# Side-chain changes in a minibinder for a VOC domain protein

The target is a VOC domain-containing protein from Actinomycetes bacterium.

Target sequence: MSVSRQSQESLTVSARPTFREPFPILYVGDVQRSIRFYTESLGFEVSYRWPSEGETAFAFLELDPLGIAVSRRRPEHEGRDFELCLYTDDADRAAAQLREAGADEVQPPRDEPWGERRTYLRDPDGSLVHIAQSQ

Starting binder: RDRDRDRDRDRRDRRRRERRLFRVIPEFFESLDDDEAEEFLLELAKQARSSAQSAFFKFVVFELMEFLMHRRGKDDRRTRSLFSKLYKLLQ

Backbone model:
Amino acid sequence: MSVSRQSQESLTVSARPTFREPFPILYVGDVQRSIRFYTESLGFEVSYRWPSEGETAFAFLELDPLGIAVSRRRPEHEGRDFELCLYTDDADRAAAQLREAGADEVQPPRDEPWGERRTYLRDPDGSLVHIAQSQ
Amino acid sequence: RDRDRDRDRDRRDRRRRERRLFRVIPEFFESLDDDEAEEFLLELAKQARSSAQSAFFKFVVFELMEFLMHRRGKDDRRTRSLFSKLYKLLQ
């Protein structure tokens, strides 16, 4: 790989929409066990959990700047271990470039009631990628 | 000097956390059946009353309630009863 080719790839990347604040939603069989692992072994803190009492089905964990959501696996998650969430500065451009690249678009960019413009695509292995633009 | 910078950093961290939570909570909520969705909203509303981020959680509760009303239809009595409960909790 020459320095010239590496420089060309950097320029190509800078012309694309930007992406920030990535985090996964992990689908697990035992949410409490996962919470213990991330908090006790890795130092994450629980910033949100539901239910607040009893067996937790969903939690968001933070170790700044990292964020991880942990959700109880359900039948509709069949075959998936996680989903990837990304923010972008331009959801329409991101979706267009990914379509041109052959990505499997599940949902084109759409305004959601909660003030985001979201698009959903699958990576080559079928994992869902949530791309959102704040409006 | 550092007090104003600490306060600004705390606000920025809170906004980032709120963005992340707002992105994932609707996704999780959509996966819930009707009974679980109502339990989730009631619990979230109770947390909103006791949280330093009360305004944010109140916003989330009502946005999700609006989503639920779209899903079930505008005349659903169970949904209207839930809305009344949530409104009382968040007063």

All structures and changes in binding described here are computed predictions, not measurements.

## Step 1: T79V

T79V likely leaves complex formation unaffected, and it is not kept. The position lies in the binder's helix 4, where neither threonine nor the similarly sized valine makes lasting contact with the target.

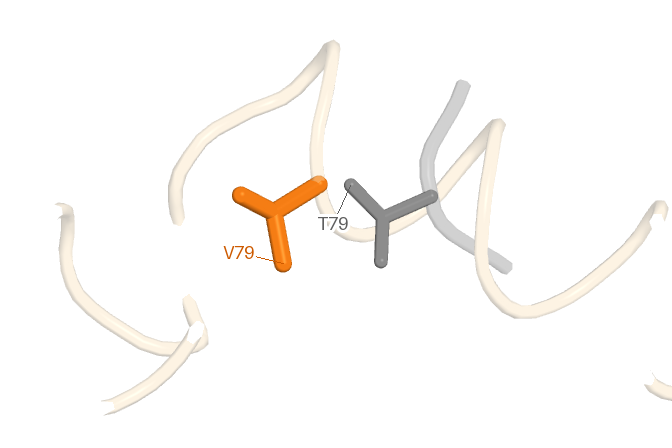
T79V, with no target residue near enough to draw; close-ups show the old side chain in gray, the new in orange and target residues in blue. Dashes in these pictures mark polar contacts in a single prediction; some don't hold up in repeat predictions, and the text doesn't count them.

## Step 2: P26L/F67A

In terms of predicted binding, P26L/F67A is an improvement, and both mutations are carried forward. Originally P26 in helix 1 and F67 in helix 3 both rest against target W114, a loop residue. Leucine keeps that contact, while alanine nearly gives it up. Replacing proline may steady the helix, but the two contributions cannot be separated.

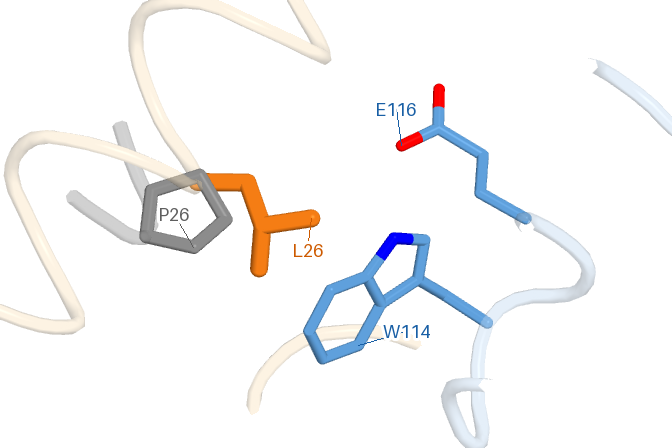
P26L with target W114 and E116.

## Step 3: F28N

Predicted binding after F28N: greatly improved, so the mutation stays. In helix 1, phenylalanine lies against target W50 and F58. Asparagine leaves W50, keeps F58 and adds a hydrogen bond to target S71. Despite its aromatic neighbors, this spot seems to suit a smaller side chain with a polar tip.

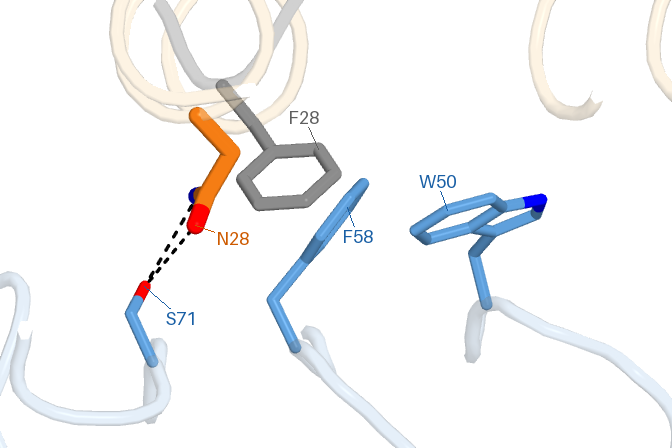
F28N with target W50, F58 and S71.

## Step 4: E27V/N28F

E27V/N28F is expected to diminish affinity and is dropped. Binder E27, in helix 1, forms a salt bridge with target R118 and hydrogen bonds with Y120 and H130. Valine can make none of these and only packs against target I25 and C85. Restoring phenylalanine also removes the bond to target S71, which could explain the loss by itself.

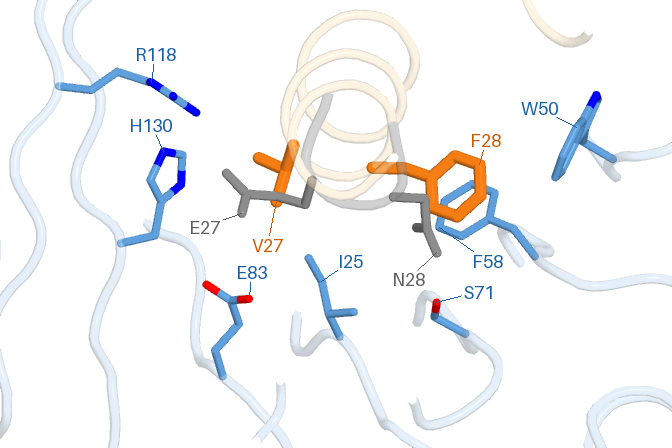
E27V/N28F with target I25, W50, F58, S71, E83, R118 and H130.

## Step 5: N28F/S31N

With N28F/S31N, the predicted verdict is severe impairment, and neither is kept. Phenylalanine again trades the bond to target S71 for contact with W50. Farther along helix 1, S31 hydrogen-bonds to target E76 and, through its backbone, to R74, whereas asparagine only grazes them. Losing polar contacts at both positions plausibly compounds the cost.

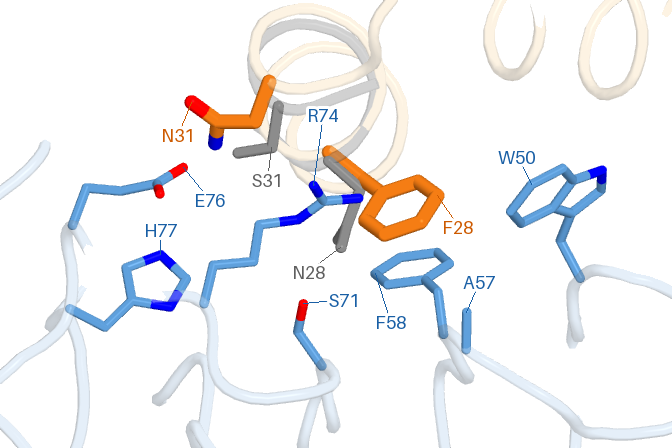
N28F/S31N with target residues including F58, S71, R74 and E76.

## Step 6: I25M/S31Y

My read on I25M/S31Y is a probable gain in predicted affinity, and both join the best design so far. Methionine shifts this helix 1 contact from target F58 to Y48. Tyrosine keeps the backbone bond to target R74, lies against E76 and H77, and hydrogen-bonds to R80. Its longer reach may help, though neither mutation is tested alone.

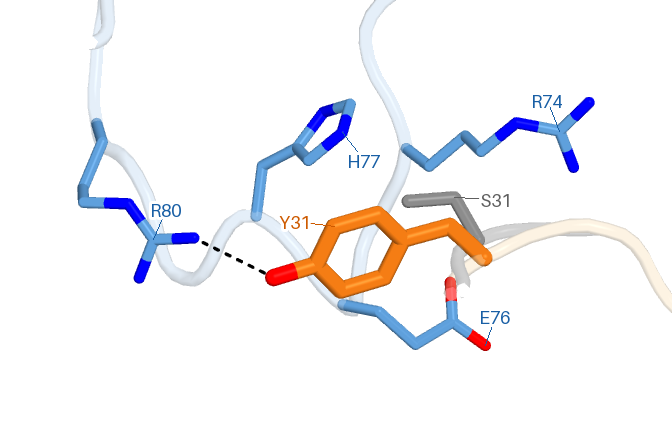
S31Y with target R74, E76, H77 and R80.

## Step 7: R23S

R23S is predicted to leave complex formation about the same and is not adopted. In helix 1, arginine touches target F23, C85, Y87 and H130 and hydrogen-bonds to the backbones of L86 and H130. Serine offers just a hydrogen bond to Y87. The contacts do not explain this tolerance: a well-connected residue can still be replaceable.

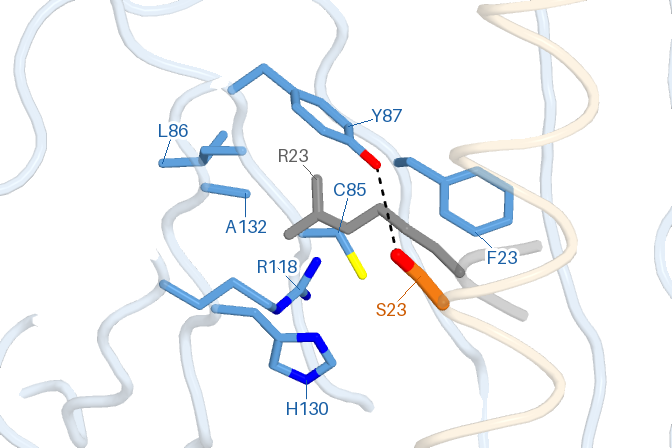
R23S with target residues including F23, L86, Y87 and H130.

## Step 8: E39D/R49K

For predicted binding, E39D/R49K is neither a gain nor a loss, and it is set aside. Both helix 2 mutations preserve charge. The shorter aspartate loses most of glutamate's contact with target W50, apparently at little cost, and position 49 has no stable target partner either way.

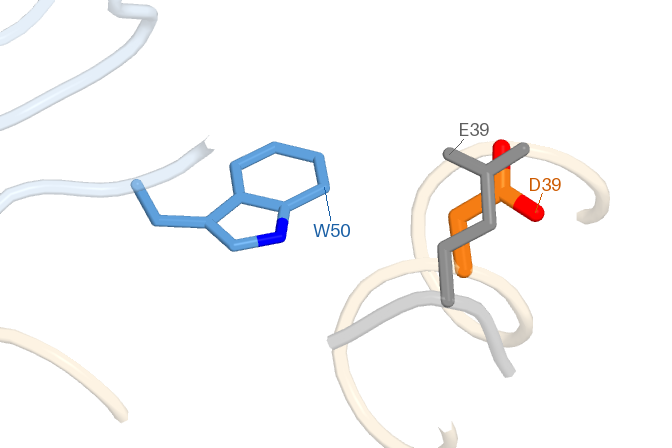
E39D with target W50.

## Step 9: L21Y/L26F

Modelled binding after L21Y/L26F: sharply reduced, so both are discarded. Binder L21, in helix 1, sits against target Y48 and F60. Tyrosine keeps F60 but leaves Y48 and hydrogen-bonds to S47. Phenylalanine at 26 meets target W114, as leucine does. Either ring may be too bulky, though the contacts change more at 21.

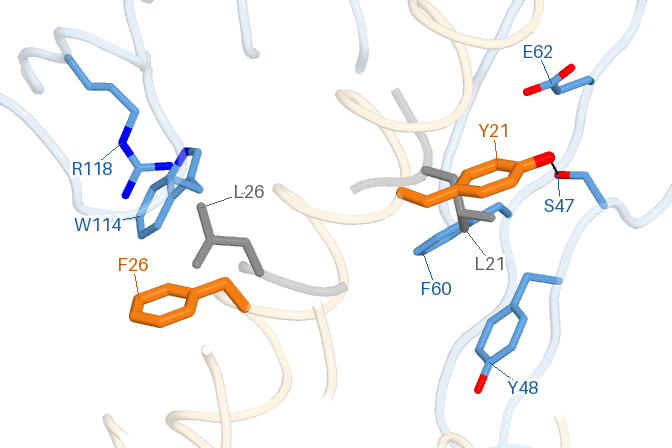
L21Y/L26F with target residues including S47, Y48, F60 and W114.

## Step 10: R23Q/E43R

R23Q/E43R leaves computed affinity far below the best design so far and is rejected. Glutamine gives up arginine's bonds to the target backbone for bonds to Y87 and R118. In helix 2, E43 packs against target W50 and hydrogen-bonds to W50 and S52, while arginine retains only an S52 bond. Since position 23 tolerates serine, the charge reversal at 43 is the likelier cause.

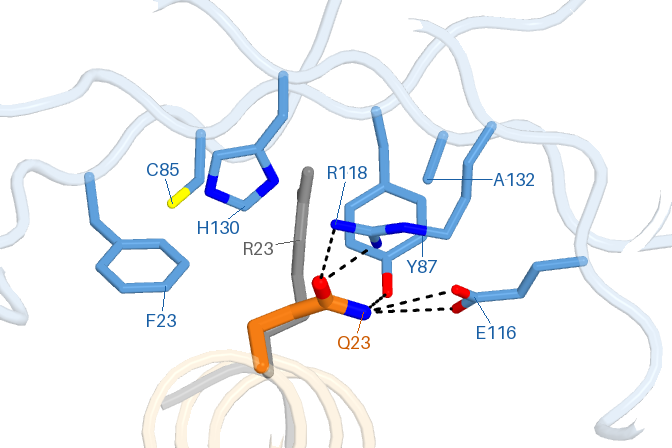
R23Q with target residues including F23, Y87, R118 and H130.

## Step 11: E27N/E43W

If E27N/E43W is introduced, the forecast is a large impairment of binding, so neither stays. Neutral asparagine bonds to target Y27 and E83 but loses the R118 salt bridge and the bonds to Y120 and H130. Tryptophan lies against target Y48 and W50 and still bonds to S52, but no longer to W50. The new contacts apparently cannot replace what one or both glutamates supply.

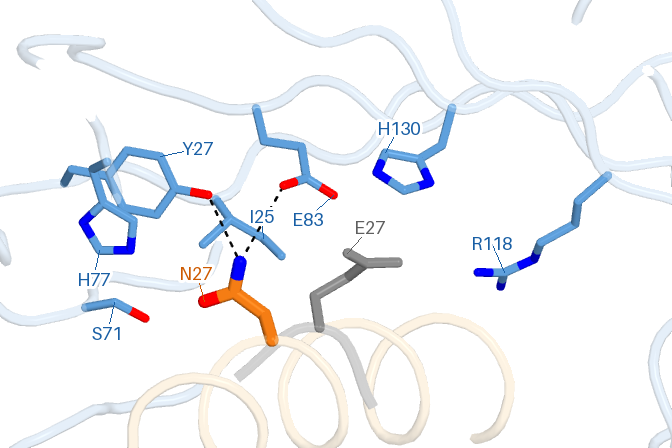
E27N with target residues including Y27, E83, R118 and H130.

## Step 12: L21Y/E36L

I read L21Y/E36L as a probable large loss in predicted affinity, and it is dropped. The mutations replace the leucine against target Y48 and F60 and a helix 2 glutamate that forms salt bridges with target R72 and R74. This variant has no reliably modelled position on the target, so its new contacts are unknown.

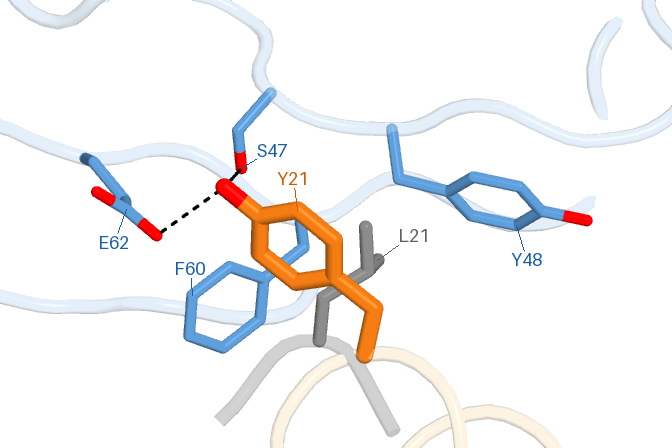
L21Y with target S47, Y48, F60 and E62.

## Step 13: E36I

E36I likely disfavors complex formation strongly and is not kept. Isoleucine preserves glutamate's packing against target W50 but cannot pair with R72 or R74. As the only mutation here, it gives good grounds to infer that this site needs the negative charge, which may also help explain step 12.

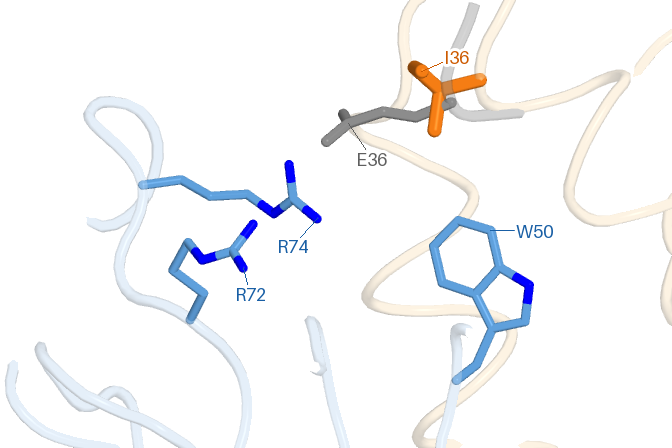
E36I with target W50, R72 and R74.

## Step 14: R23K/E30D

In predicted binding, R23K/E30D is level with the best design so far, which stands. Lysine still touches target C85 and Y87, but exchanges arginine's hydrogen bonds for a salt bridge with E116, near the like-charged R118. Position 30, also in helix 1, has no persistent target contact with either acid. Position 23 again appears forgiving.

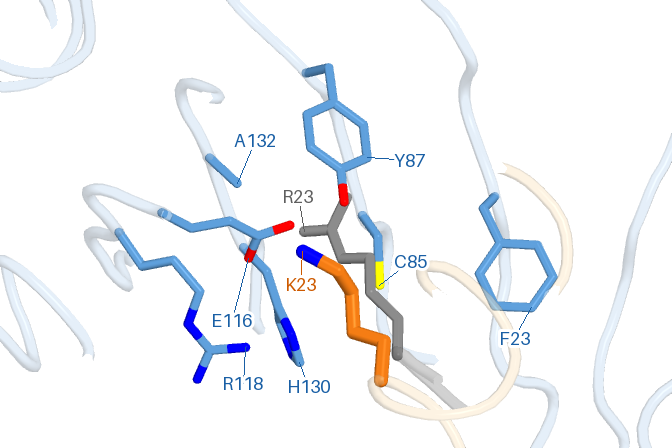
R23K with target residues including C85, Y87, E116 and R118.

## Step 15: H70D

Expected binding after H70D: essentially unchanged, so histidine stays. Neither side chain at this helix 3 position engages the target steadily, so the added charge presumably has little to act on.

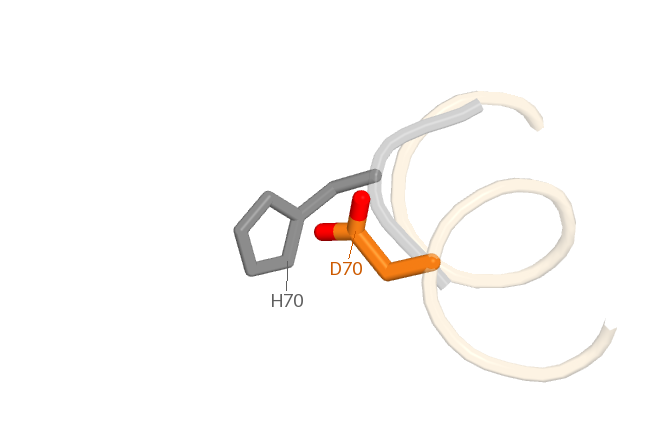
H70D, with no target residue near enough to draw.

## Step 16: L21R/L32F

L21R/L32F lowers predicted affinity and is not adopted. Arginine keeps leucine's contact with target Y48 but loses F60, and brings a charge to an aromatic patch. In the loop after helix 1, phenylalanine adds target F58 and R74 to leucine's contact with W50. The poorer match at 21 may outweigh that extra packing, although the ring at 32 could also be at fault.

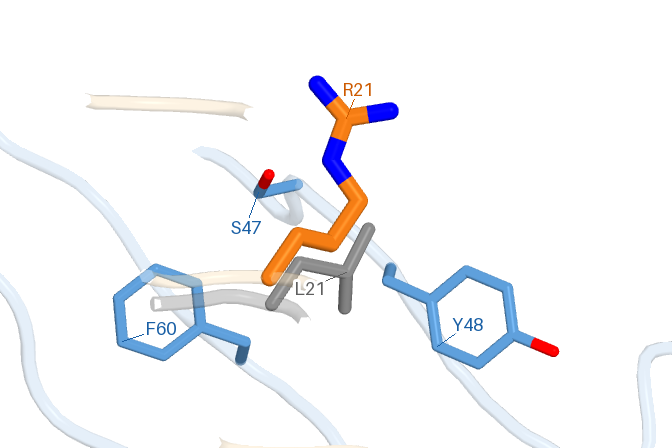
L21R with target S47, Y48 and F60.

## The resulting design

The overall best design comes from step 6 and carries I25M/P26L/F28N/S31Y/F67A. It is predicted to bind far better than the start, with a confidently modelled interface.

Final binder: RDRDRDRDRDRRDRRRRERRLFRVMLENFEYLDDDEAEEFLLELAKQARSSAQSAFFKFVVFELMEALMHRRGKDDRRTRSLFSKLYKLLQ

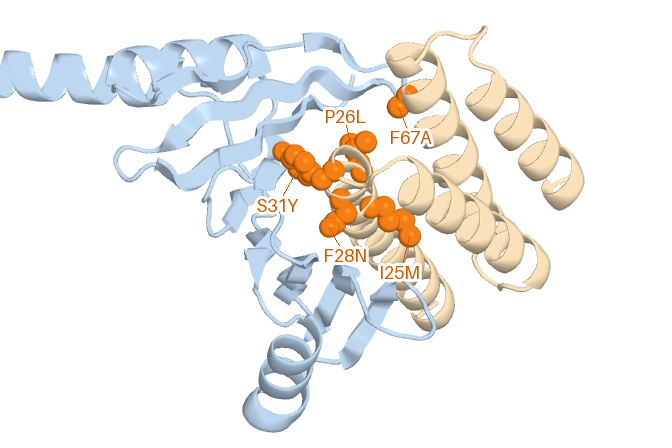
The final complex, with the target pale blue, the binder pale orange and the side chains that differ from the start as orange spheres.

## What this target wants from a binder

The predictions favor a binder whose first two helices cover the target's aromatic residues and satisfy the polar groups around them. Binder L21, V24, M25 and F40 supply nonpolar contact across target F23, Y48, W50, F58 and F60, while F22 and L26 meet W114.

The clearest preferences, each from a single mutation, are a small polar asparagine at binder position 28, bonding to target S71, and a glutamate at 36, facing target R72 and R74. Paired mutations more tentatively favor glutamate at 27 for target R118, Y120 and H130, glutamate at 43 for target W50 and S52, and tyrosine at 31 reaching toward target R80.

The predictions argue against phenylalanine at binder position 28, against removing the acid at 36 and, less certainly, against replacing the acids at 27 and 43 or putting tyrosine or arginine at 21. Position 23 accepts serine or lysine, and the changes tried at 30, 39, 49, 70 and 79 make little predicted difference.